Designing a minibinder against a MarR family regulator

A binder for this site has to cover greasy side chains on a helical surface while accommodating the arginines and other polar groups scattered among them. The target is a MarR family winged helix-turn-helix transcriptional regulator from Methylocystis, possibly one domain of it, and the binder has 94 residues. All structures and binding changes here are a model's predictions, not observations.

Target sequence: MAFSEQVAADHGVTVQWYQALLVVRTFRGAKHISVGELAEQLMIRDHSAAELVSRLAQAKLVRRKTDPTDRRRSLVVITRAGDRRLSELAAVHLKKLRDTRGALLNFFRTATGSQ

Starting binder: SIVEKSKELIRILNSPKPREEAEKLKEIAREMLEAVKDLESPPAKLLRETLHTFLYMIDNAKGWNPAELFAIRETAKLLKIIAKQVNHAKILSQ

Predicted starting complex, target first:
């Protein structure tokens, strides 16, 4: 497998998993969310959210539980391992945002002729 | 909210004469800085850095030519992304 292809694939997965774990952990302060609510927050289709939850659960980053207040609802809950992974992914994400800021500032200075 | 303020920055920058709104843009950016001045999370630090970058661009644009305007607009879009991360970090701390 070419190294550049693996890096591109890992980047996309890293951002998607980061966003999902962040939403699961932070949604309305409850530290849980239904699959339908997750789909809404990520702006993806319901079946795509269900597939994402399955992959995160297979990686042991989330688990499912039945909503004690509504037995028809299945909730997604972040695990301790998911919390650690979220921290790692958050650092990577923030670095990319900081690099974007730096690139925009450099572009602006070049466009204005400033040094 | 800081997210809603970031959306307002973008709306103004997409209006017909955004250069004429430079003081309003700076006012909103300063309000956002004040709202997060005491937050210690990594996204809050990045937001303050990016707000200072935005203010610098407004103050130093020579004529708001297309390249300058592009950089200012993209920085406002970046502010919105980071502001959402600041809100998430605030919720986590409660």
């Amino acid at each position: 497998m070419a190294f550049s292809e693996q890096v591109a694939a890992d980047h996309g997965v890293t951002v998607q998993w980061y966003q999902a774990l962040l939403v699961v952990r932070t949604f309305r302060g409850a530290k849980h969310i239904s699959v339908g609510e997750l789909a809404e927050q990520l702006m993806i289709r319901d079946h795509s959210a269900a597939e994402l939850v399955s992959r995160l659960a297979q990686a042991k980053l989330v688990r499912r539980k039945t909503d004690p207040t509504d037995r028809r609802r299945s909730l997604v809950v972040i695990t301790r391992a998911g919390d650690r992974r979220l921290s790692e992914l958050a650092a990577v994400h923030l670095k990319k945002l900081r690099d974007t800021r730096g690139a925009l500032l450099n572009f602006f200075r070049t466009a204005t002729g400033s040094q | 909210s800081i997210v809603e303020k970031s959306k307002e920055l973008i709306r103004i920058l997409n209006s017909p004469k955004p250069r004429e709104e430079a003081e309003k843009l700076k006012e909103i950016a300063r309000e956002m800085l004040e709202a997060v001045k005491d937050l210690e999370s990594p996204p809050a630090k990045l937001l303050r850095e990016t707000l200072h970058t935005f203010l610098y661009m407004i103050d130093n644009a020579k004529g708001w030519n297309p390249a300058e305007l592009f950089a200012i607009r993209e920085t406002a879009k970046l502010l919105k992304i980071i502001a959402k991360q600041v809100n998430h970090a605030k919720i986590l701390s409660q």

The starting design meets the target through its third and fourth helices. Each candidate carries substitutions in the binder and is compared with the parent, the best design so far.

With K84F/N87D, computed binding goes up. Binder K84, on helix 4, has no steady contact, whereas F84 lies against target L22 and V23, and binder K80 gains a hydrogen bond to the target's Q41 backbone. Position 87 stays out of contact, so the ring covering a nonpolar patch is the likelier cause, though it is not tested alone. This candidate becomes the parent.

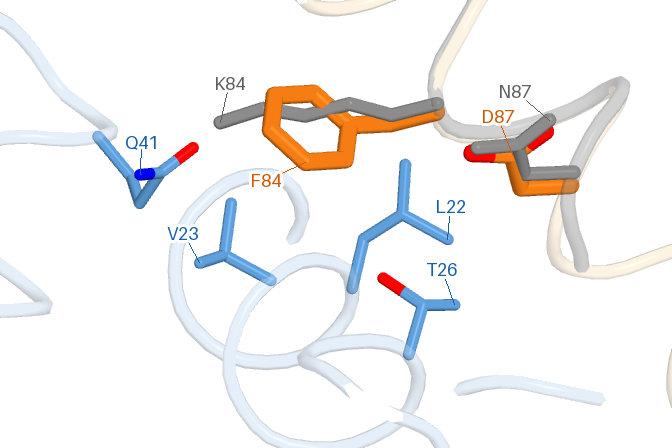
K84F/N87D near target L22, V23, T26 and Q41, with the old binder laid onto the new pose; old side chains are gray, new ones orange and target residues blue. These views use one predicted model apiece and draw its polar contacts as dashes; a bond that most other predictions lack is treated as absent in the text.

P43E/A67K is predicted to impair binding severely. Binder P43, on helix 3, rests on target L94, which the glutamate only grazes. On helix 4, K67 keeps the alanine's contact with target F107 and adds A111. Trading a nonpolar contact for a charge beside leucine may be the costlier change.

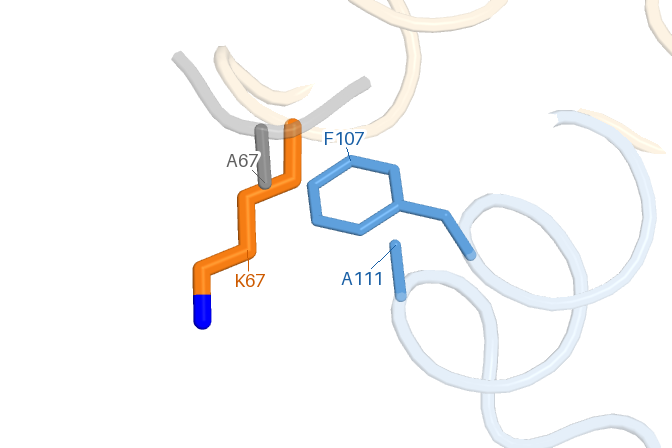
A67K with target F107 and A111.

For Q85Y/L92D, computed binding goes down sharply. Binder Q85, on helix 4, hydrogen-bonds to target Y18, H93 and the A90 backbone. Tyrosine reaches target L94 and L97 but makes none of those bonds. D92 turns a marginal contact with target R25 into a salt bridge, yet the pair still loses, perhaps because polar partners are left unsatisfied.

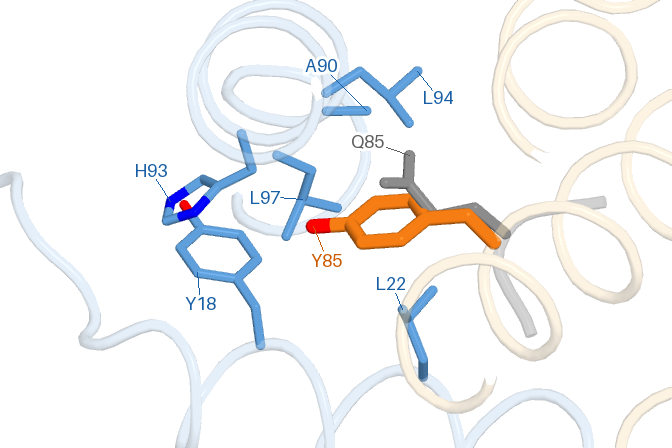
Q85Y among target Y18, L22, A90, H93, L94 and L97.

A61L/E74L leaves computed binding about the same. Leucine at loop position 61 has less contact with target F108 than alanine does, while L74, on helix 4, lies against target L104 just as glutamate does. Added greasiness brings no evident benefit, and the parent stays.

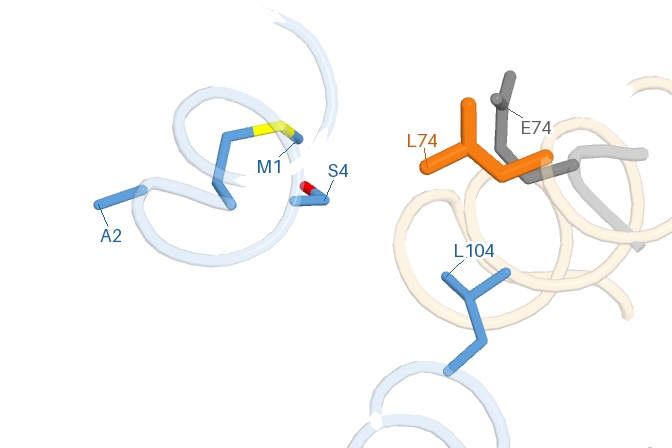
E74L beside target S4 and L104.

A67L/E74K is also predicted to make little difference. Binder L67 touches target A111 as well as F107, and K74 keeps the contact with target L104 despite the reversed charge. That position 67 accepts a larger residue here hints that P43E caused the earlier loss, although leucine does not test lysine's charge.

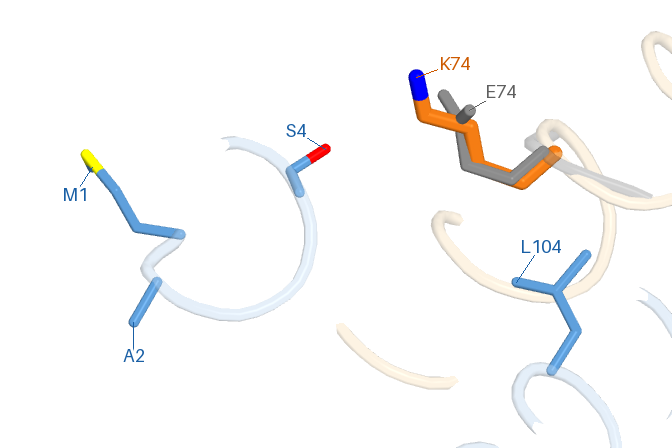
E74K beside target S4 and L104.

E49M/M57L sends computed binding far down. In the parent's helix 3, E49 forms a salt bridge with target R98, and M57 lies across target L104 and F108. Methionine cannot make that bridge, and branched leucine may fit less well than a flexible chain. The candidate has no reliable predicted pose, so its contacts cannot settle the cause.

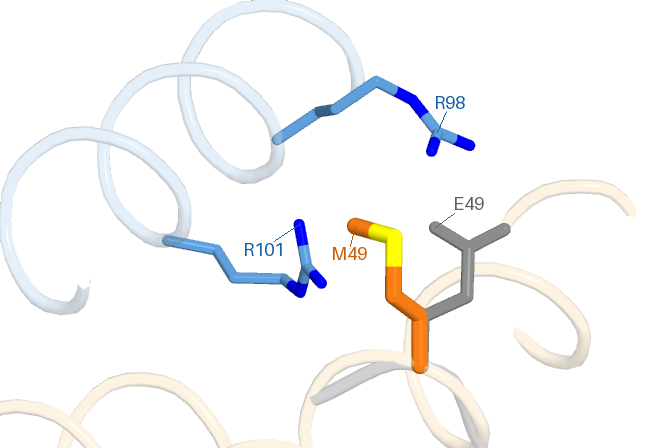
E49M near target R98 and R101, with the variant laid onto the parent's pose.

F54L/Q85E is predicted to impair binding greatly. Binder position 54, on helix 3, makes no lasting target contact with either residue. E85 hydrogen-bonds to target H93 and Q19 but loses the bonds to Y18 and the A90 backbone. Charged glutamate lacks the amide's hydrogen donor, a plausible cost, though F54L could also disturb the binder's own packing.

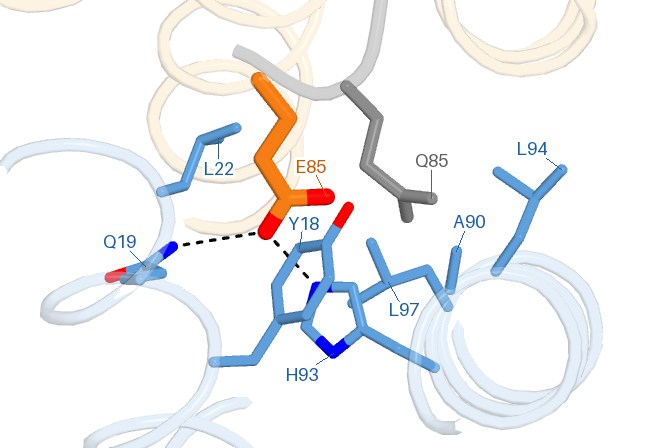
Q85E among target Y18, Q19, L22, A90 and H93.

Computed binding goes down with M57T/F84I. The shorter T57 keeps target F108 but no longer reaches L104, and I84 loses the ring's hold on target L22 and V23. Both substitutions give up nonpolar contact, so either could be responsible.

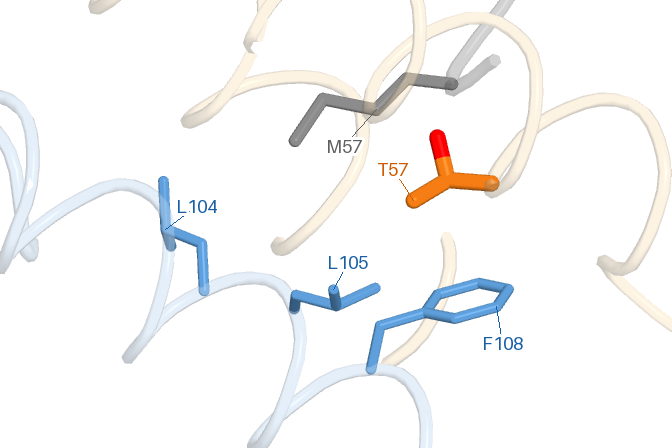
M57T with target L104, L105 and F108.

T53V/Y56F, both on helix 3, has essentially no effect on computed binding. Valine gives up threonine's hydrogen bond to target R101 but sits against R101 and L105, while binder E49 gains a salt bridge to that arginine. F56 covers target L105 and F108 as tyrosine does. Both hydroxyls appear dispensable in this combination.

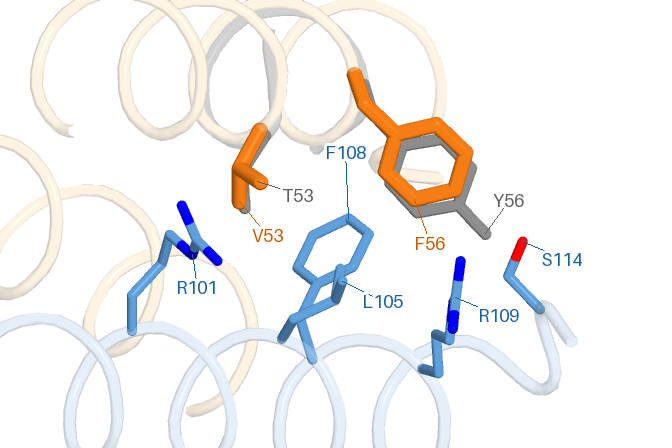
T53V/Y56F with target R101, L105, F108 and R109.

With T50D/E74Y, computed binding goes down steeply. On helix 3, D50 adds a salt bridge to threonine's contact with target R101. Y74 keeps target L104, reaches V7 and hydrogen-bonds to H11. These gains do not explain the result, but binder Q85 loses its bonds to target H93 and A90, and binder L78 leaves target L97, suggesting a disturbed fit further along helix 4.

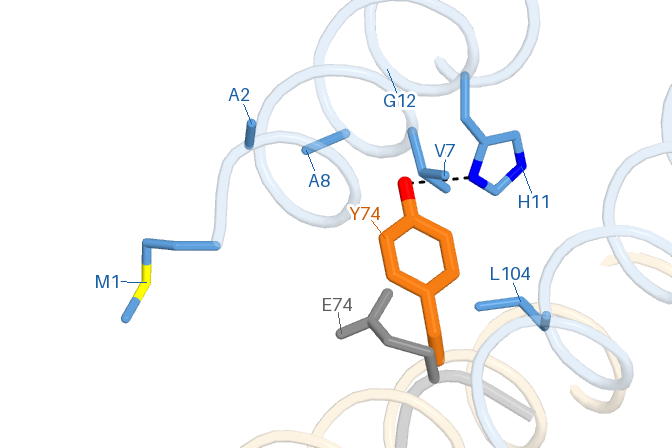
E74Y with target V7, H11 and L104.

K7Y/Q85W is predicted to impair binding. On helix 1, tyrosine touches target M43 just as lysine does. W85 keeps a hydrogen bond to target Y18 and spreads onto L94 and L97, but loses the bonds to H93 and A90. Binder P43 and I82 lose their contacts with those same leucines, so the large ring may be displacing its neighbors.

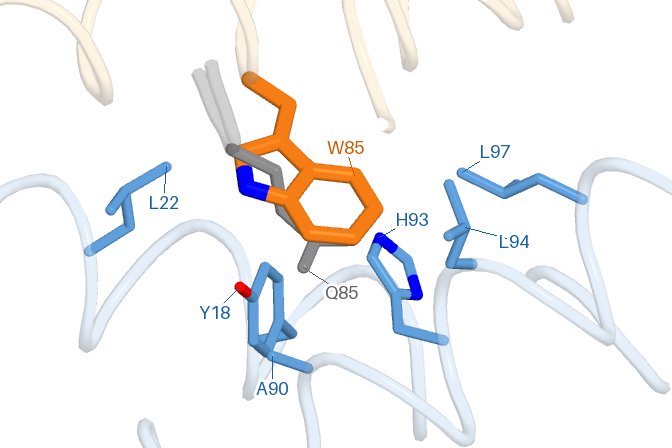
Q85W among target Y18, L22, A90, H93, L94 and L97.

Q85T/I91V brings computed binding down a long way. Binder T85 keeps only the hydrogen bond to target H93, losing Y18, L22 and A90, while V91 on helix 4 retains isoleucine's contact with target T26. Threonine is probably too short to span the site that glutamine fills.

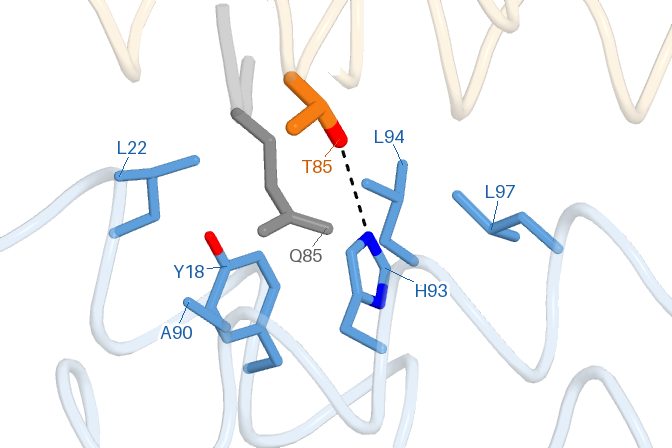
Q85T near target Y18, L22, A90 and H93.

Y56E/F84H is predicted to impair binding heavily. Binder E56 forms a salt bridge with target R109 but abandons the ring's contacts with L105 and F108. The more polar H84 does not hold target L22 or V23, and the whole pose shifts. A new charge pair seems a poor exchange for two nonpolar patches.

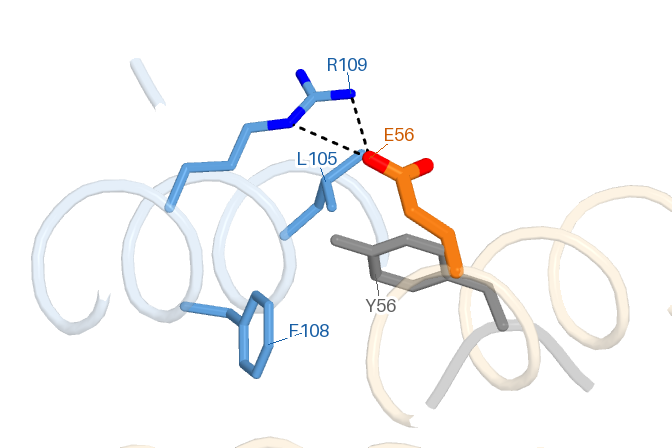
Y56E with target L105, F108 and R109.

Computed binding holds roughly steady with E49Q/E74V. Binder Q49 loses the salt bridge to target R98 and only brushes R101, while V74 keeps target L104. The bridge therefore looks expendable, which shifts suspicion for the E49M/M57L result toward M57L, although methionine at 49 may carry its own cost.

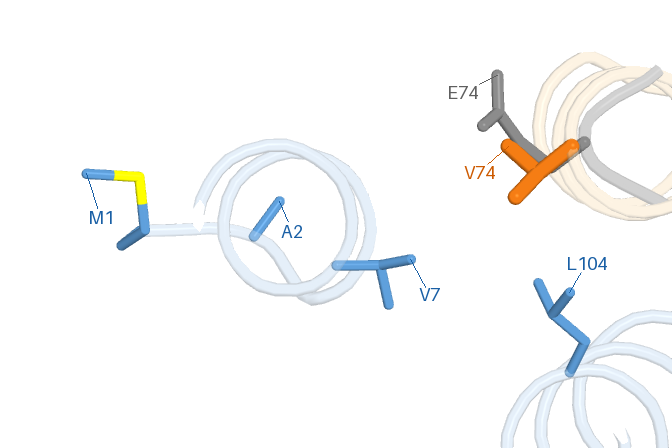
E74V beside target V7 and L104.

A61P/E68D likewise leaves computed binding near the parent's. Proline gives up the loop's contact with target F108, while D68, on helix 4, keeps both glutamate's contact with F108 and its hydrogen bond to target T112. The shorter acid apparently does the same job.

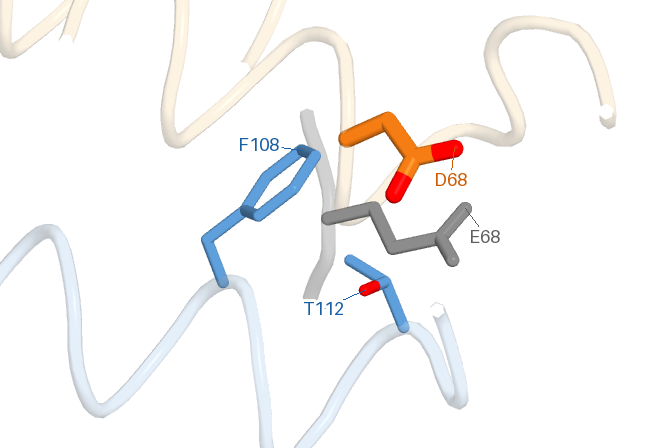
E68D with target F108 and T112.

I81T/H88Y, both on helix 4, is predicted to improve binding. T81 keeps target L97 but lets go of Q19. Y88 retains histidine's contacts with target L22, T26 and L86, adds R25 and hydrogen-bonds to the S87 backbone. The longer ring and its hydroxyl plausibly drive the gain, though the pair is not separated. Binder Q85 loses its bonds to target Y18 and A90, so these are not indispensable. Both substitutions are kept.

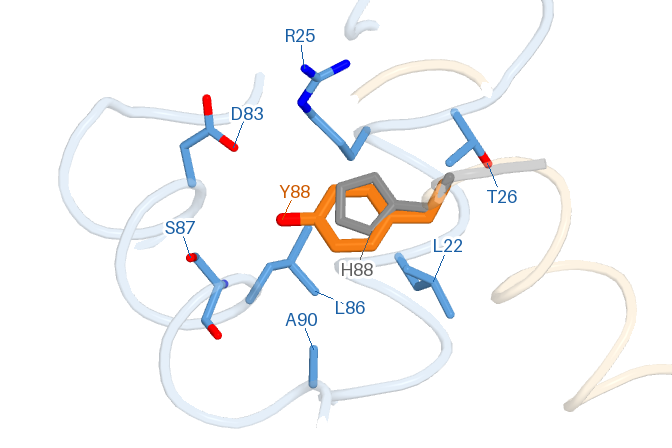
H88Y among target L22, R25, T26, L86 and S87.

This candidate, carrying K84F/N87D/I81T/H88Y, is the best overall, with a confidently modelled interface and far better predicted binding than the start.

Final binder: SIVEKSKELIRILNSPKPREEAEKLKEIAREMLEAVKDLESPPAKLLRETLHTFLYMIDNAKGWNPAELFAIRETAKLLKTIAFQVDYAKILSQ

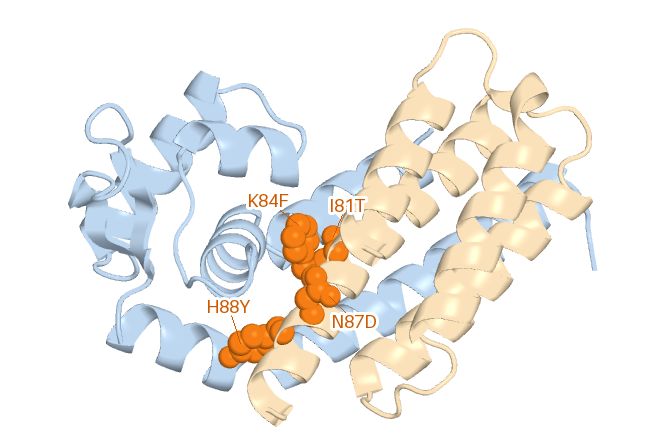
The final complex, with the target pale blue, the binder pale orange and side chains that differ from the start as orange spheres.

The predictions favor aromatic rings on binder helix 4: phenylalanine at 84 over target L22 and V23, and tyrosine at 88, reaching the target's S87 backbone. Between them, glutamine remains the preferred residue at 85. Every candidate with a bulkier, shorter or charged replacement there fares worse, although each also carries a second substitution.

On helix 3, the predictions favor keeping P43 against target L94, an aromatic ring at 56 over target L105 and F108, and methionine at 57 across target L104 and F108. Binder positions 61 and 68 tolerate the changes tried, 67 accepts leucine, and 74 accepts leucine, lysine or valine, with tyrosine in doubt. The main things to avoid are giving up nonpolar cover for a charge and adding bulk merely to touch more residues. New salt bridges to target R25, R101 or R109 do not, in these candidates, bring better predicted binding.